Designing a minibinder against a Bacteroidota DUF1569 domain-containing protein

The starting design was a 68-residue minibinder, two helices joined by a loop, with all three parts touching its target, a DUF1569 domain-containing protein from Bacteroidota.

Target sequence: MKNNLSDPASVQQVCKRLDKLTQGHKNLWGRMNPTEMLLHCNLCNTQLLEAHYDVKKPTAKQYIMKLLGLYLKPHFPKNRKGATRNDTAGTVLAIDFDEQLCRCKAILNRIPRHRKPITLPHPVFGSLTNKEWGRAAWKHMDHHLRQFGV

Starting binder: SEKLRKFIKMLEEALKEAEEEYEMDKEAFEKGEPPDTLIFMSMEEFLDEMESDMEMLKKIIKKLKKLA

Co-folded model of the target and the binder:
Amino acid sequence: MKNNLSDPASVQQVCKRLDKLTQGHKNLWGRMNPTEMLLHCNLCNTQLLEAHYDVKKPTAKQYIMKLLGLYLKPHFPKNRKGATRNDTAGTVLAIDFDEQLCRCKAILNRIPRHRKPITLPHPVFGSLTNKEWGRAAWKHMDHHLRQFGV
Amino acid sequence: SEKLRKFIKMLEEALKEAEEEYEMDKEAFEKGEPPDTLIFMSMEEFLDEMESDMEMLKKIIKKLKKLA
Repeated sequence: MKNNLSDPASVQQVCKRLDKLTQGHKNLWGRMNPTEMLLHCNLCNTQLLEAHYDVKKPTAKQYIMKLLGLYLKPHFPKNRKGATRNDTAGTVLAIDFDEQLCRCKAILNRIPRHRKPITLPHPVFGSLTNKEWGRAAWKHMDHHLRQFGV
Repeated sequence: SEKLRKFIKMLEEALKEAEEEYEMDKEAFEKGEPPDTLIFMSMEEFLDEMESDMEMLKKIIKKLKKLA
């Protein structure tokens, strides 16, 4: 299943892109350095694997936004405005890069092996299937890799 | 057709709900108020996704209204 982290081949392709990343890569947009971006992704992807929520049916609004944002659009949108207050920018020392990269690949490889239903609600789309989460997570990883030109 | 008009109304209601959520969350973010723990993405990523999806929905509604 192309471009979907529920598929081990897609995880392998993302990991190959991650191997091109260095601590010194410059962002093309946003404010995070490579280590901060890896920490951000690791926190987000760990939530997929470890969160426990009551599953609720998506609202009509959530379902419509899912069709547009998850199924029709190929890319996560770029940061269009101003500085953010709620990312990892400026919070991580550069000495953690190799550790965060190793953790990122390990976490990503757990996603296609995760057989239990993912109960984490997507903040825009609501409840997603494991396949839909695989696509959402792929688009998010692809976004941040493109952020550094990889 | 009546089915198309009902579909357009459903889309307009969803857009209105999304716009209300977006403006409330954007205002809180701009005031520097910390959100509840945001799930999966940063608040800025959330606002960017919402804005992008709302823009696409507006275009789709406009096109569908030409067919109605």

The binder's first helix lay against target Lys61 and Ile64. Its loop set Ile39 against target Tyr53, Leu120 and Pro121, and Phe40 among target Cys44, Leu48, Trp133 and His140. Its second helix ran from the target's His40, His140 and His144 past Phe76, Val124 and Lys73 to Leu68.

Every structure and effect here was computed, with nothing measured in a lab. Each candidate was made by mutating the incumbent, the best binder so far, and its mutations carried forward only if it took over.

1. Once Ile39→Phe/Phe46→Met/Glu49→Phe was in the sequence, predicted affinity was lower. Binder Phe49 gained contact with target Gly69, Phe76 and Pro77 but gave up the glutamate's salt bridge to target Lys73. Binder Met46 lost target Val124, while Phe39 kept the isoleucine's partners. The added hydrophobic contact may not have repaid those losses, though no mutation was tested alone.

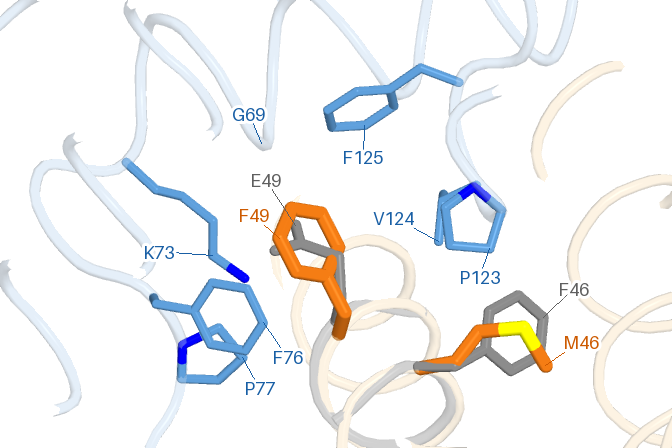
Glu49→Phe and Phe46→Met are shown with old side chains in gray, new ones in orange and target residues, including Lys73, Phe76 and Val124, in blue. Throughout, dashed lines are the polar contacts of just the one model drawn; the text follows the consensus of the predictions, so the two can differ.

2. Met10→Phe/Phe40→Tyr was flagged for a rise in predicted affinity and became the incumbent. Binder Met10 had only grazed target Ile64, whereas Phe10 rested on both Ala60 and Ile64, a nonpolar patch suited to a ring. Binder Tyr40 kept the backbone hydrogen bond to target Gln47 and traded target Leu48 for Leu120. Either mutation, or both, could have supplied the gain.

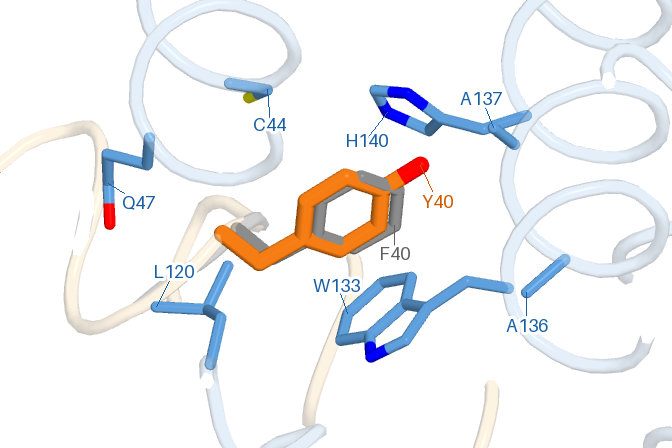
Phe40→Tyr is shown among target Cys44, Gln47, Leu120, Trp133 and His140.

3. Versus the incumbent, Ala14→Gly/Asp53→Leu/Met56→Glu was predicted to be the stronger binder, and it took over. Binder Asp53 had paired with target Lys73; Leu53 instead nestled against target Met65, Leu68, Gly69 and Phe125. Binder Glu56 picked up the salt bridge, giving up the methionine's contacts with target Leu68 and Leu72, while Gly14 only brushed the target. Plausibly the exchange put a hydrophobic residue on a hydrophobic patch while keeping the lysine paired, but the mutations' shares are unknown.

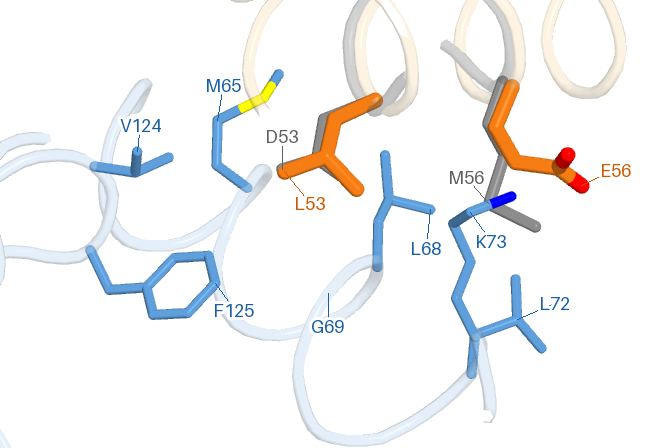
Asp53→Leu and Met56→Glu are shown with target Met65, Leu68, Gly69 and Lys73.

4. Leu38→Asn was worth a look because it improved predicted binding, and it joined the incumbent. Neither side chain at this loop position made lasting contact with the target, although neighbouring binder Ile39 gained target Pro123. Asparagine may have favored a useful loop shape or suited solvent better, but direct contacts did not explain the gain.

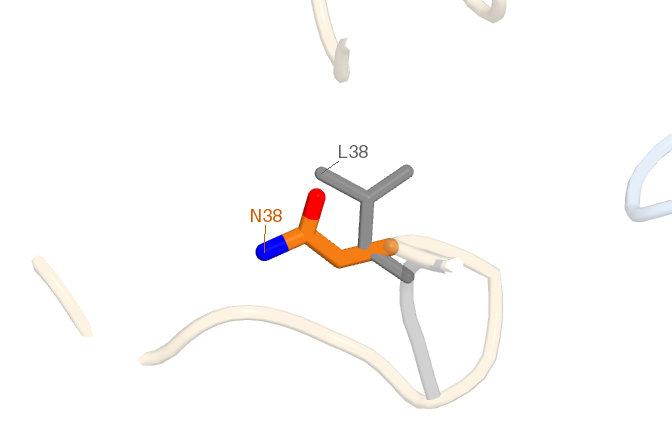
Leu38→Asn is shown with no target residue near enough to draw.

5. With Glu51→Pro/Leu57→Met present, modelled binding appeared greatly diminished. Binder Glu51 had lacked a steady partner, and Leu57 had rested on target Ile64 and Leu68. The candidate could not be placed reliably, so its contacts are unknown. Proline lacks the backbone NH a helix needs, making it a reasonable but unproven suspect.

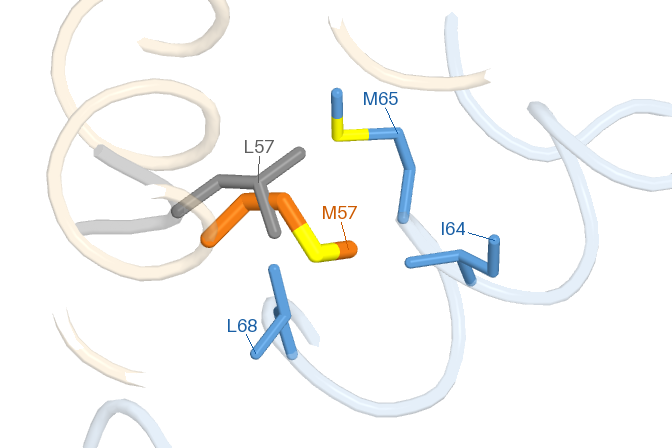
Leu57→Met is shown beside target Ile64, Met65 and Leu68.

6. Met41→Leu/Leu53→Asn was classed by the prediction as strongly affinity-lowering. Binder Leu41 kept the methionine's contacts with target Phe76 and Pro123. Binder Asn53 hydrogen-bonded to target Lys73 and the backbone of target Met65, but lost target Gly69. Those bonds may have been poor compensation for putting a polar amide on a greasy surface, though the loop mutation could also have contributed.

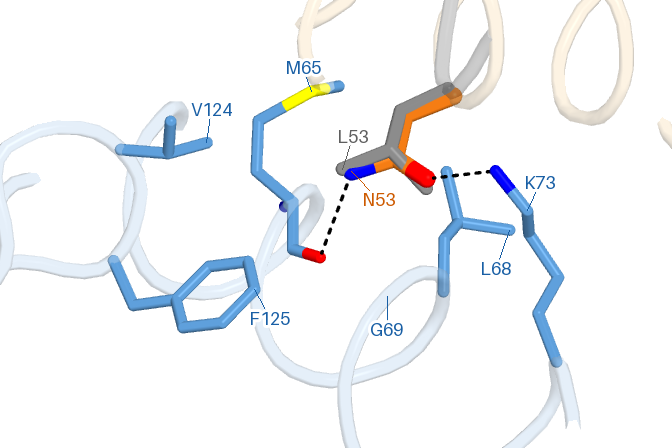
Leu53→Asn is shown with target Met65, Leu68, Gly69 and Lys73.

7. Once Glu17→Lys/Leu53→Met/Leu57→Thr was introduced, expected affinity was far lower. No dependable binding arrangement emerged. Judging from the old contacts, the mutations put a positive charge near target Lys61 and replaced the leucines flanking target Leu68, any of which might have hurt.

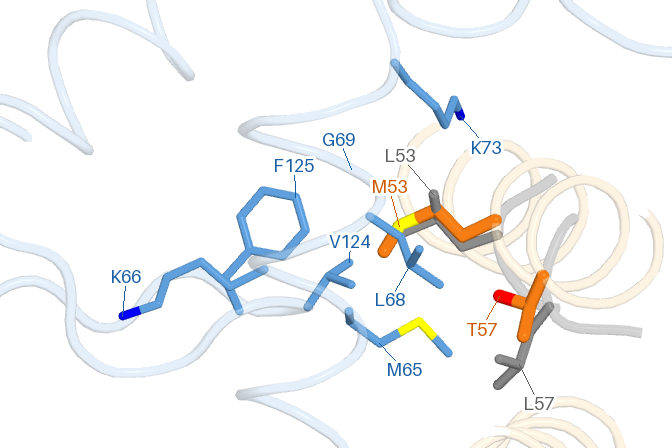
Leu53→Met and Leu57→Thr are shown near target Met65, Leu68 and Gly69.

8. Glu45→Phe/Asp48→Tyr/Glu55→Leu was flagged for a large fall in predicted affinity. Binder Glu45 had hydrogen-bonded to target His40, His140 and His144; phenylalanine could not, and merely skimmed target Asn79 and His143. Binder Tyr48 leaned on target Arg80 in place of the aspartate's hydrogen bond to target Asn79, and position 55 stayed unengaged. Losing that polar network was the likeliest cause.

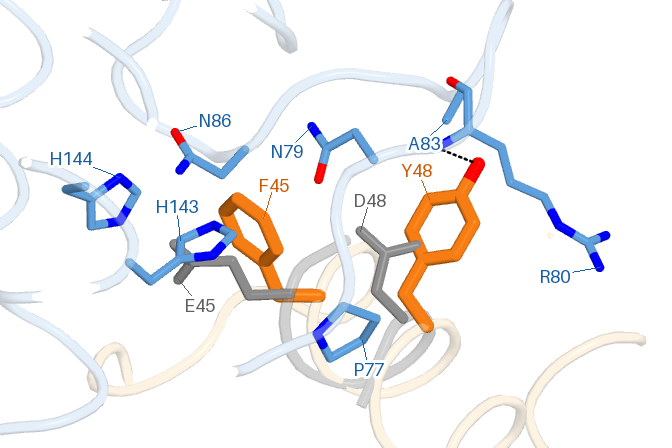
Glu45→Phe and Asp48→Tyr are shown with target Asn79, Arg80, His143 and His144.

9. Against the incumbent, Phe29→Leu/Glu55→Gly was predicted to be much the weaker binder. Binder Phe29 had lain against target Arg85, a contact the smaller leucine did not hold. Aromatic rings pair well with arginine, so this may have mattered. Binder position 55 had no stable contact either way, but glycine could have loosened the second helix.

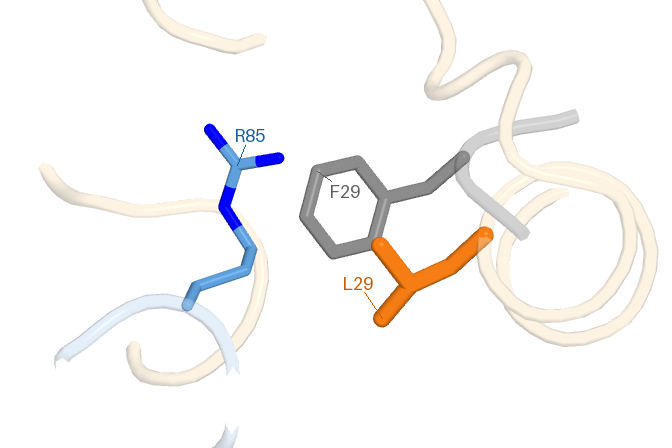
Phe29→Leu is shown beside target Arg85.

10. Glu17→Asp deserved a look because it impaired predicted binding. Both binder side chains touched target Lys61 and carried the same charge, so the local contacts offered little explanation. Aspartate's shorter reach and poorer helix propensity might have shifted the fit; elsewhere, the binder's Ile39 lost target Pro121 and its Tyr40 traded target Pro123 for His140.

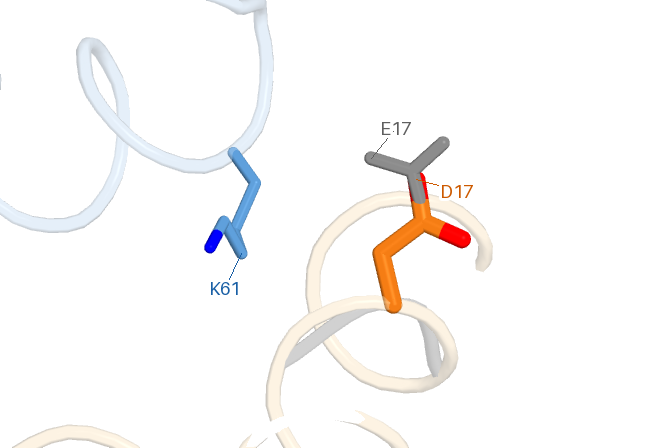
Glu17→Asp is shown beside target Lys61.

11. In the presence of Ser42→Ala, computed binding appeared sharply reduced. The binder's serine had only grazed target His40 and Asp87, and alanine similarly grazed target His40 and Asn86. Such faint contacts did not account for the drop. Perhaps the hydroxyl helped shape the loop, since binder Ile39 also lost target Pro123.

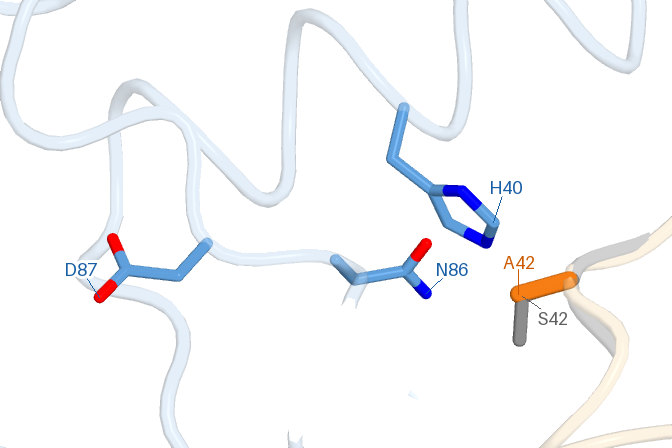
Ser42→Ala is shown with target His40, Asn86 and Asp87.

12. Leu57→Gln came out of the prediction as strongly affinity-lowering. The glutamine still reached target Ile64 and Leu68, but offered those aliphatic side chains a polar amide. The probable cost was stripping water from that amide without giving it a partner, a reminder that the same neighbours need not mean an equally good contact.

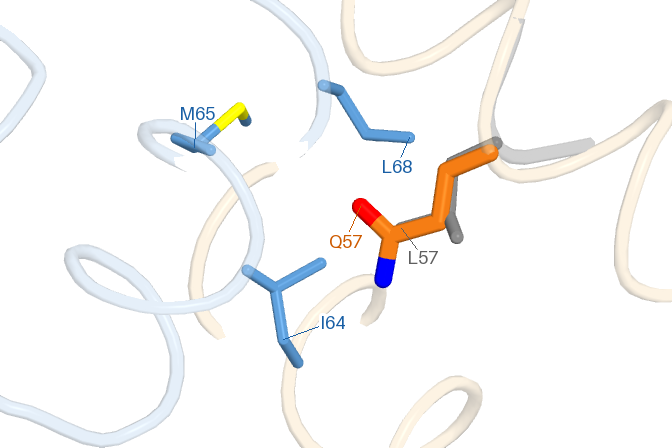
Leu57→Gln is shown against target Ile64, Met65 and Leu68.

13. Once Tyr40→Ile was in place, predicted affinity was far lower. Isoleucine kept the backbone hydrogen bond to target Gln47 and still met target Leu120, Pro123 and Trp133, but lost Cys44 and Leu48. Binder Ile39 also came away from target Tyr53, Leu120 and Pro121. A short, branched side chain apparently could not fill the ring's site or keep its neighbour seated.

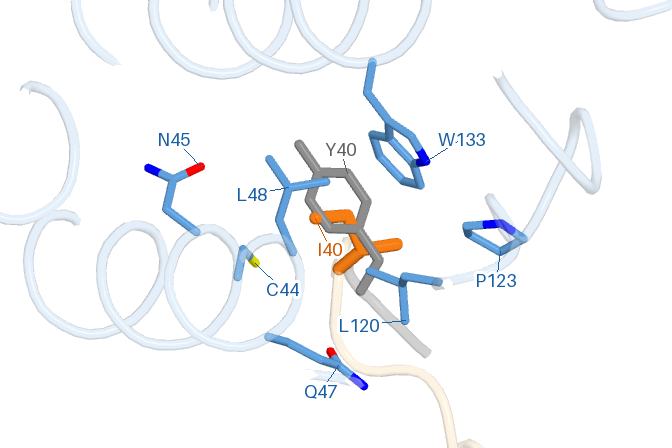
Tyr40→Ile is shown among target Cys44, Gln47, Leu48, Leu120 and Trp133.

14. Lys26→Glu/Glu49→Asp/Glu56→Arg was flagged for a steep drop in computed affinity. Binder position 26 remained off the interface, and Asp49 retained target Phe76, Pro77 and Val124. Binder Arg56 lost the salt bridge to target Lys73 and only brushed target Leu68. That charge reversal was a plausible cause, though binder Tyr40 also lost its backbone bond to target Gln47.

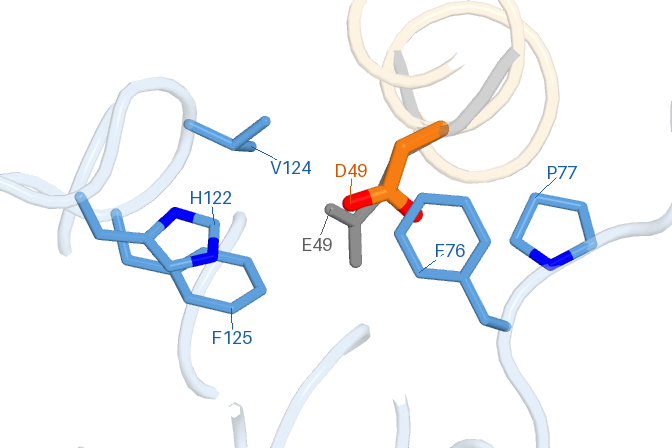
Glu49→Asp is shown with target Phe76, Pro77 and Val124.

15. Compared with the incumbent, Lys26→Ile/Met41→Asp/Phe46→Tyr was expected to bind far more weakly. Binder Met41 had sat against target Phe76 and Pro123, whereas aspartate made only glancing contacts. Binder Tyr46 kept target Pro123 and Val124, and Ile26 found no partner. A short, charged side chain on that nonpolar surface may have unsettled the loop, which again lost its backbone bond to target Gln47.

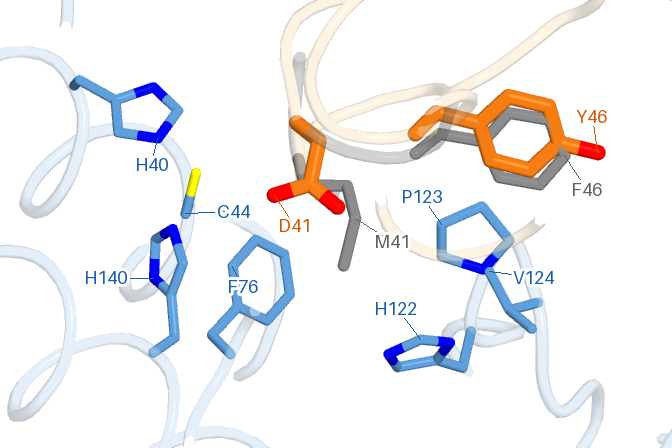
Met41→Asp and Phe46→Tyr are shown near target Phe76, Pro123 and Val124.

16. Lys26→Glu/Tyr40→Gln/Met50→Ile merited a look because it severely impaired modelled binding. Binder Gln40 preserved the backbone bond to target Gln47 but none of the tyrosine's packing. Binder Ile50 still touched target Val124, and Glu26 had no steady partner. Together with candidate 13, this suggested that the backbone bond was insufficient without the ring.

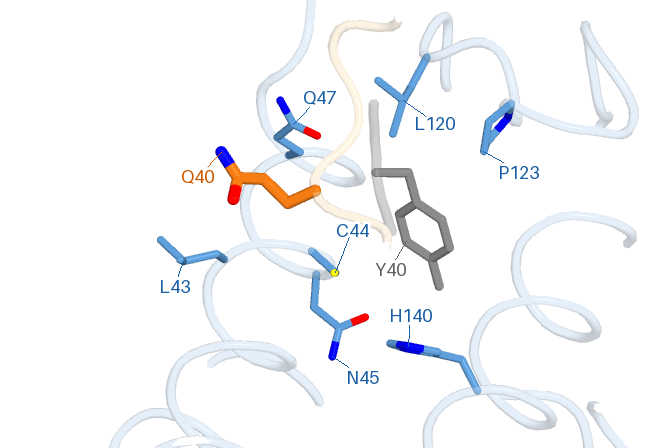
Tyr40→Gln is shown with target Cys44, Gln47, Leu120 and Pro123.

17. With Phe10→Trp/Glu21→Trp/Tyr40→Ile present, predicted binding appeared greatly diminished. The complex was too uncertain to read contacts from. Tyr40→Ile had already fared badly alone. Removing binder Glu21's salt bridge to target Lys61, or enlarging the ring beside target Ala60 and Ile64, may have added to the damage.

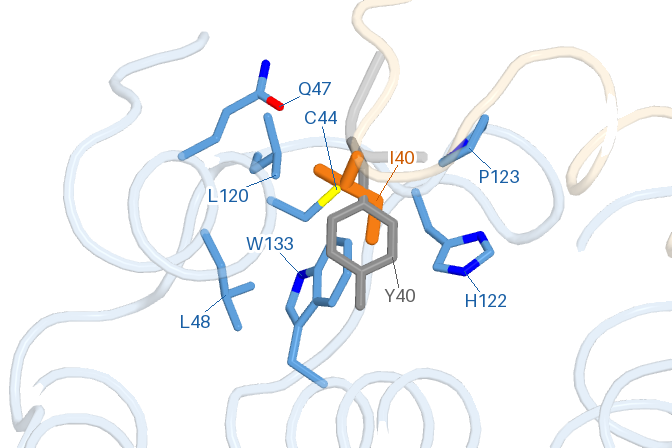
Tyr40→Ile is shown near target Cys44, Leu48, His122 and Trp133.

18. Glu44→Arg/Leu53→Lys was classed as strongly affinity-lowering in the prediction. Binder Glu44 had hydrogen-bonded to the backbone of target Arg85 despite sitting near the like-charged target Asp87. Arginine formed no salt bridge there and lost steady contact altogether. Binder Lys53 kept the leucine's neighbours, but brought a charge onto a hydrophobic patch near target Lys73. Either mutation could have been costly.

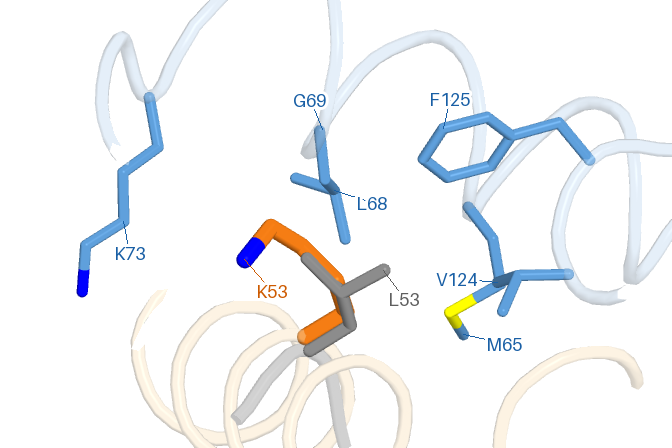
Leu53→Lys is shown with target Met65, Leu68, Gly69 and Lys73.

19. Once Ile39→Pro/Tyr40→Phe/Ser52→Asp was in the sequence, expected affinity was far lower. Binder Pro39 touched only target Gln47, abandoning target Tyr53, Leu120, Pro121 and Pro123. Binder Phe40 remained well surrounded but lacked the backbone bond, and Asp52 added a salt bridge to target Lys73. Since phenylalanine had made that backbone bond in the starting design, a loop distorted by proline was the likelier explanation.

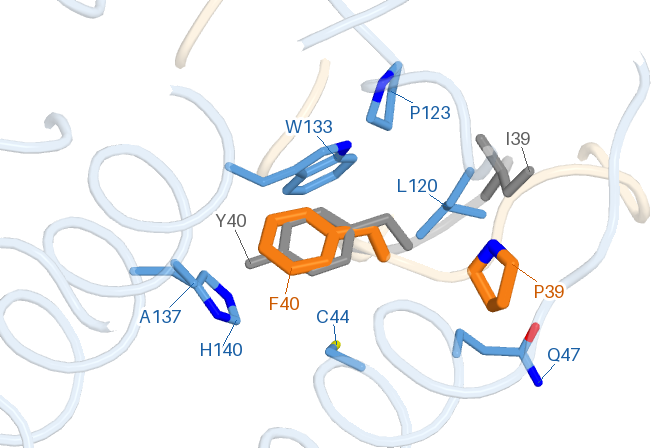
Tyr40→Phe and Ile39→Pro are shown among target Cys44, Gln47, Pro123 and Trp133.

The best design overall was candidate 4, carrying Met10→Phe/Ala14→Gly/Leu38→Asn/Phe40→Tyr/Asp53→Leu/Met56→Glu. It was predicted to bind far better than the start, with a confidently modelled interface.

Final binder: SEKLRKFIKFLEEGLKEAEEEYEMDKEAFEKGEPPDTNIYMSMEEFLDEMESLMEELKKIIKKLKKLA

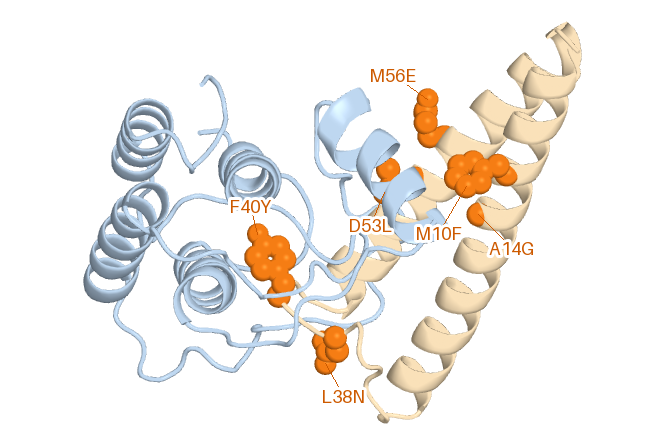
The whole final complex is shown with the target in pale blue, the binder in pale orange and side chains that differ from the start as orange spheres.

In the binder's loop, the predictions favored an aromatic residue at 40, with tyrosine reaching target Cys44, Leu48 and Trp133 while its backbone bonded to target Gln47. Hydrophobic Ile39 and Met41 flanked it. Single mutations also favored Asn38 over leucine and Ser42 over alanine, although neither made much contact.

Along the binder's second helix, they favored leucines at 53 and 57 for the target's Ile64, Met65 and Leu68 patch. Acidic residues suited the places with polar partners: Glu45 for the target's histidines and Glu56 for target Lys73. On the first helix, the favored design set Phe10 against target Ile64, Glu17 and Glu21 beside target Lys61, and Phe29 against target Arg85. Of these helix preferences, only Glu17 and Leu57 were tested in isolation.

The predictions disfavored candidates with polar or charged residues at binder positions 53 and 57, no ring at 40, lost acidic partners, or proline at 39 or within the second helix. A new hydrogen bond or salt bridge did not rescue those that gave up hydrophobic fit at 39, 40 or 53.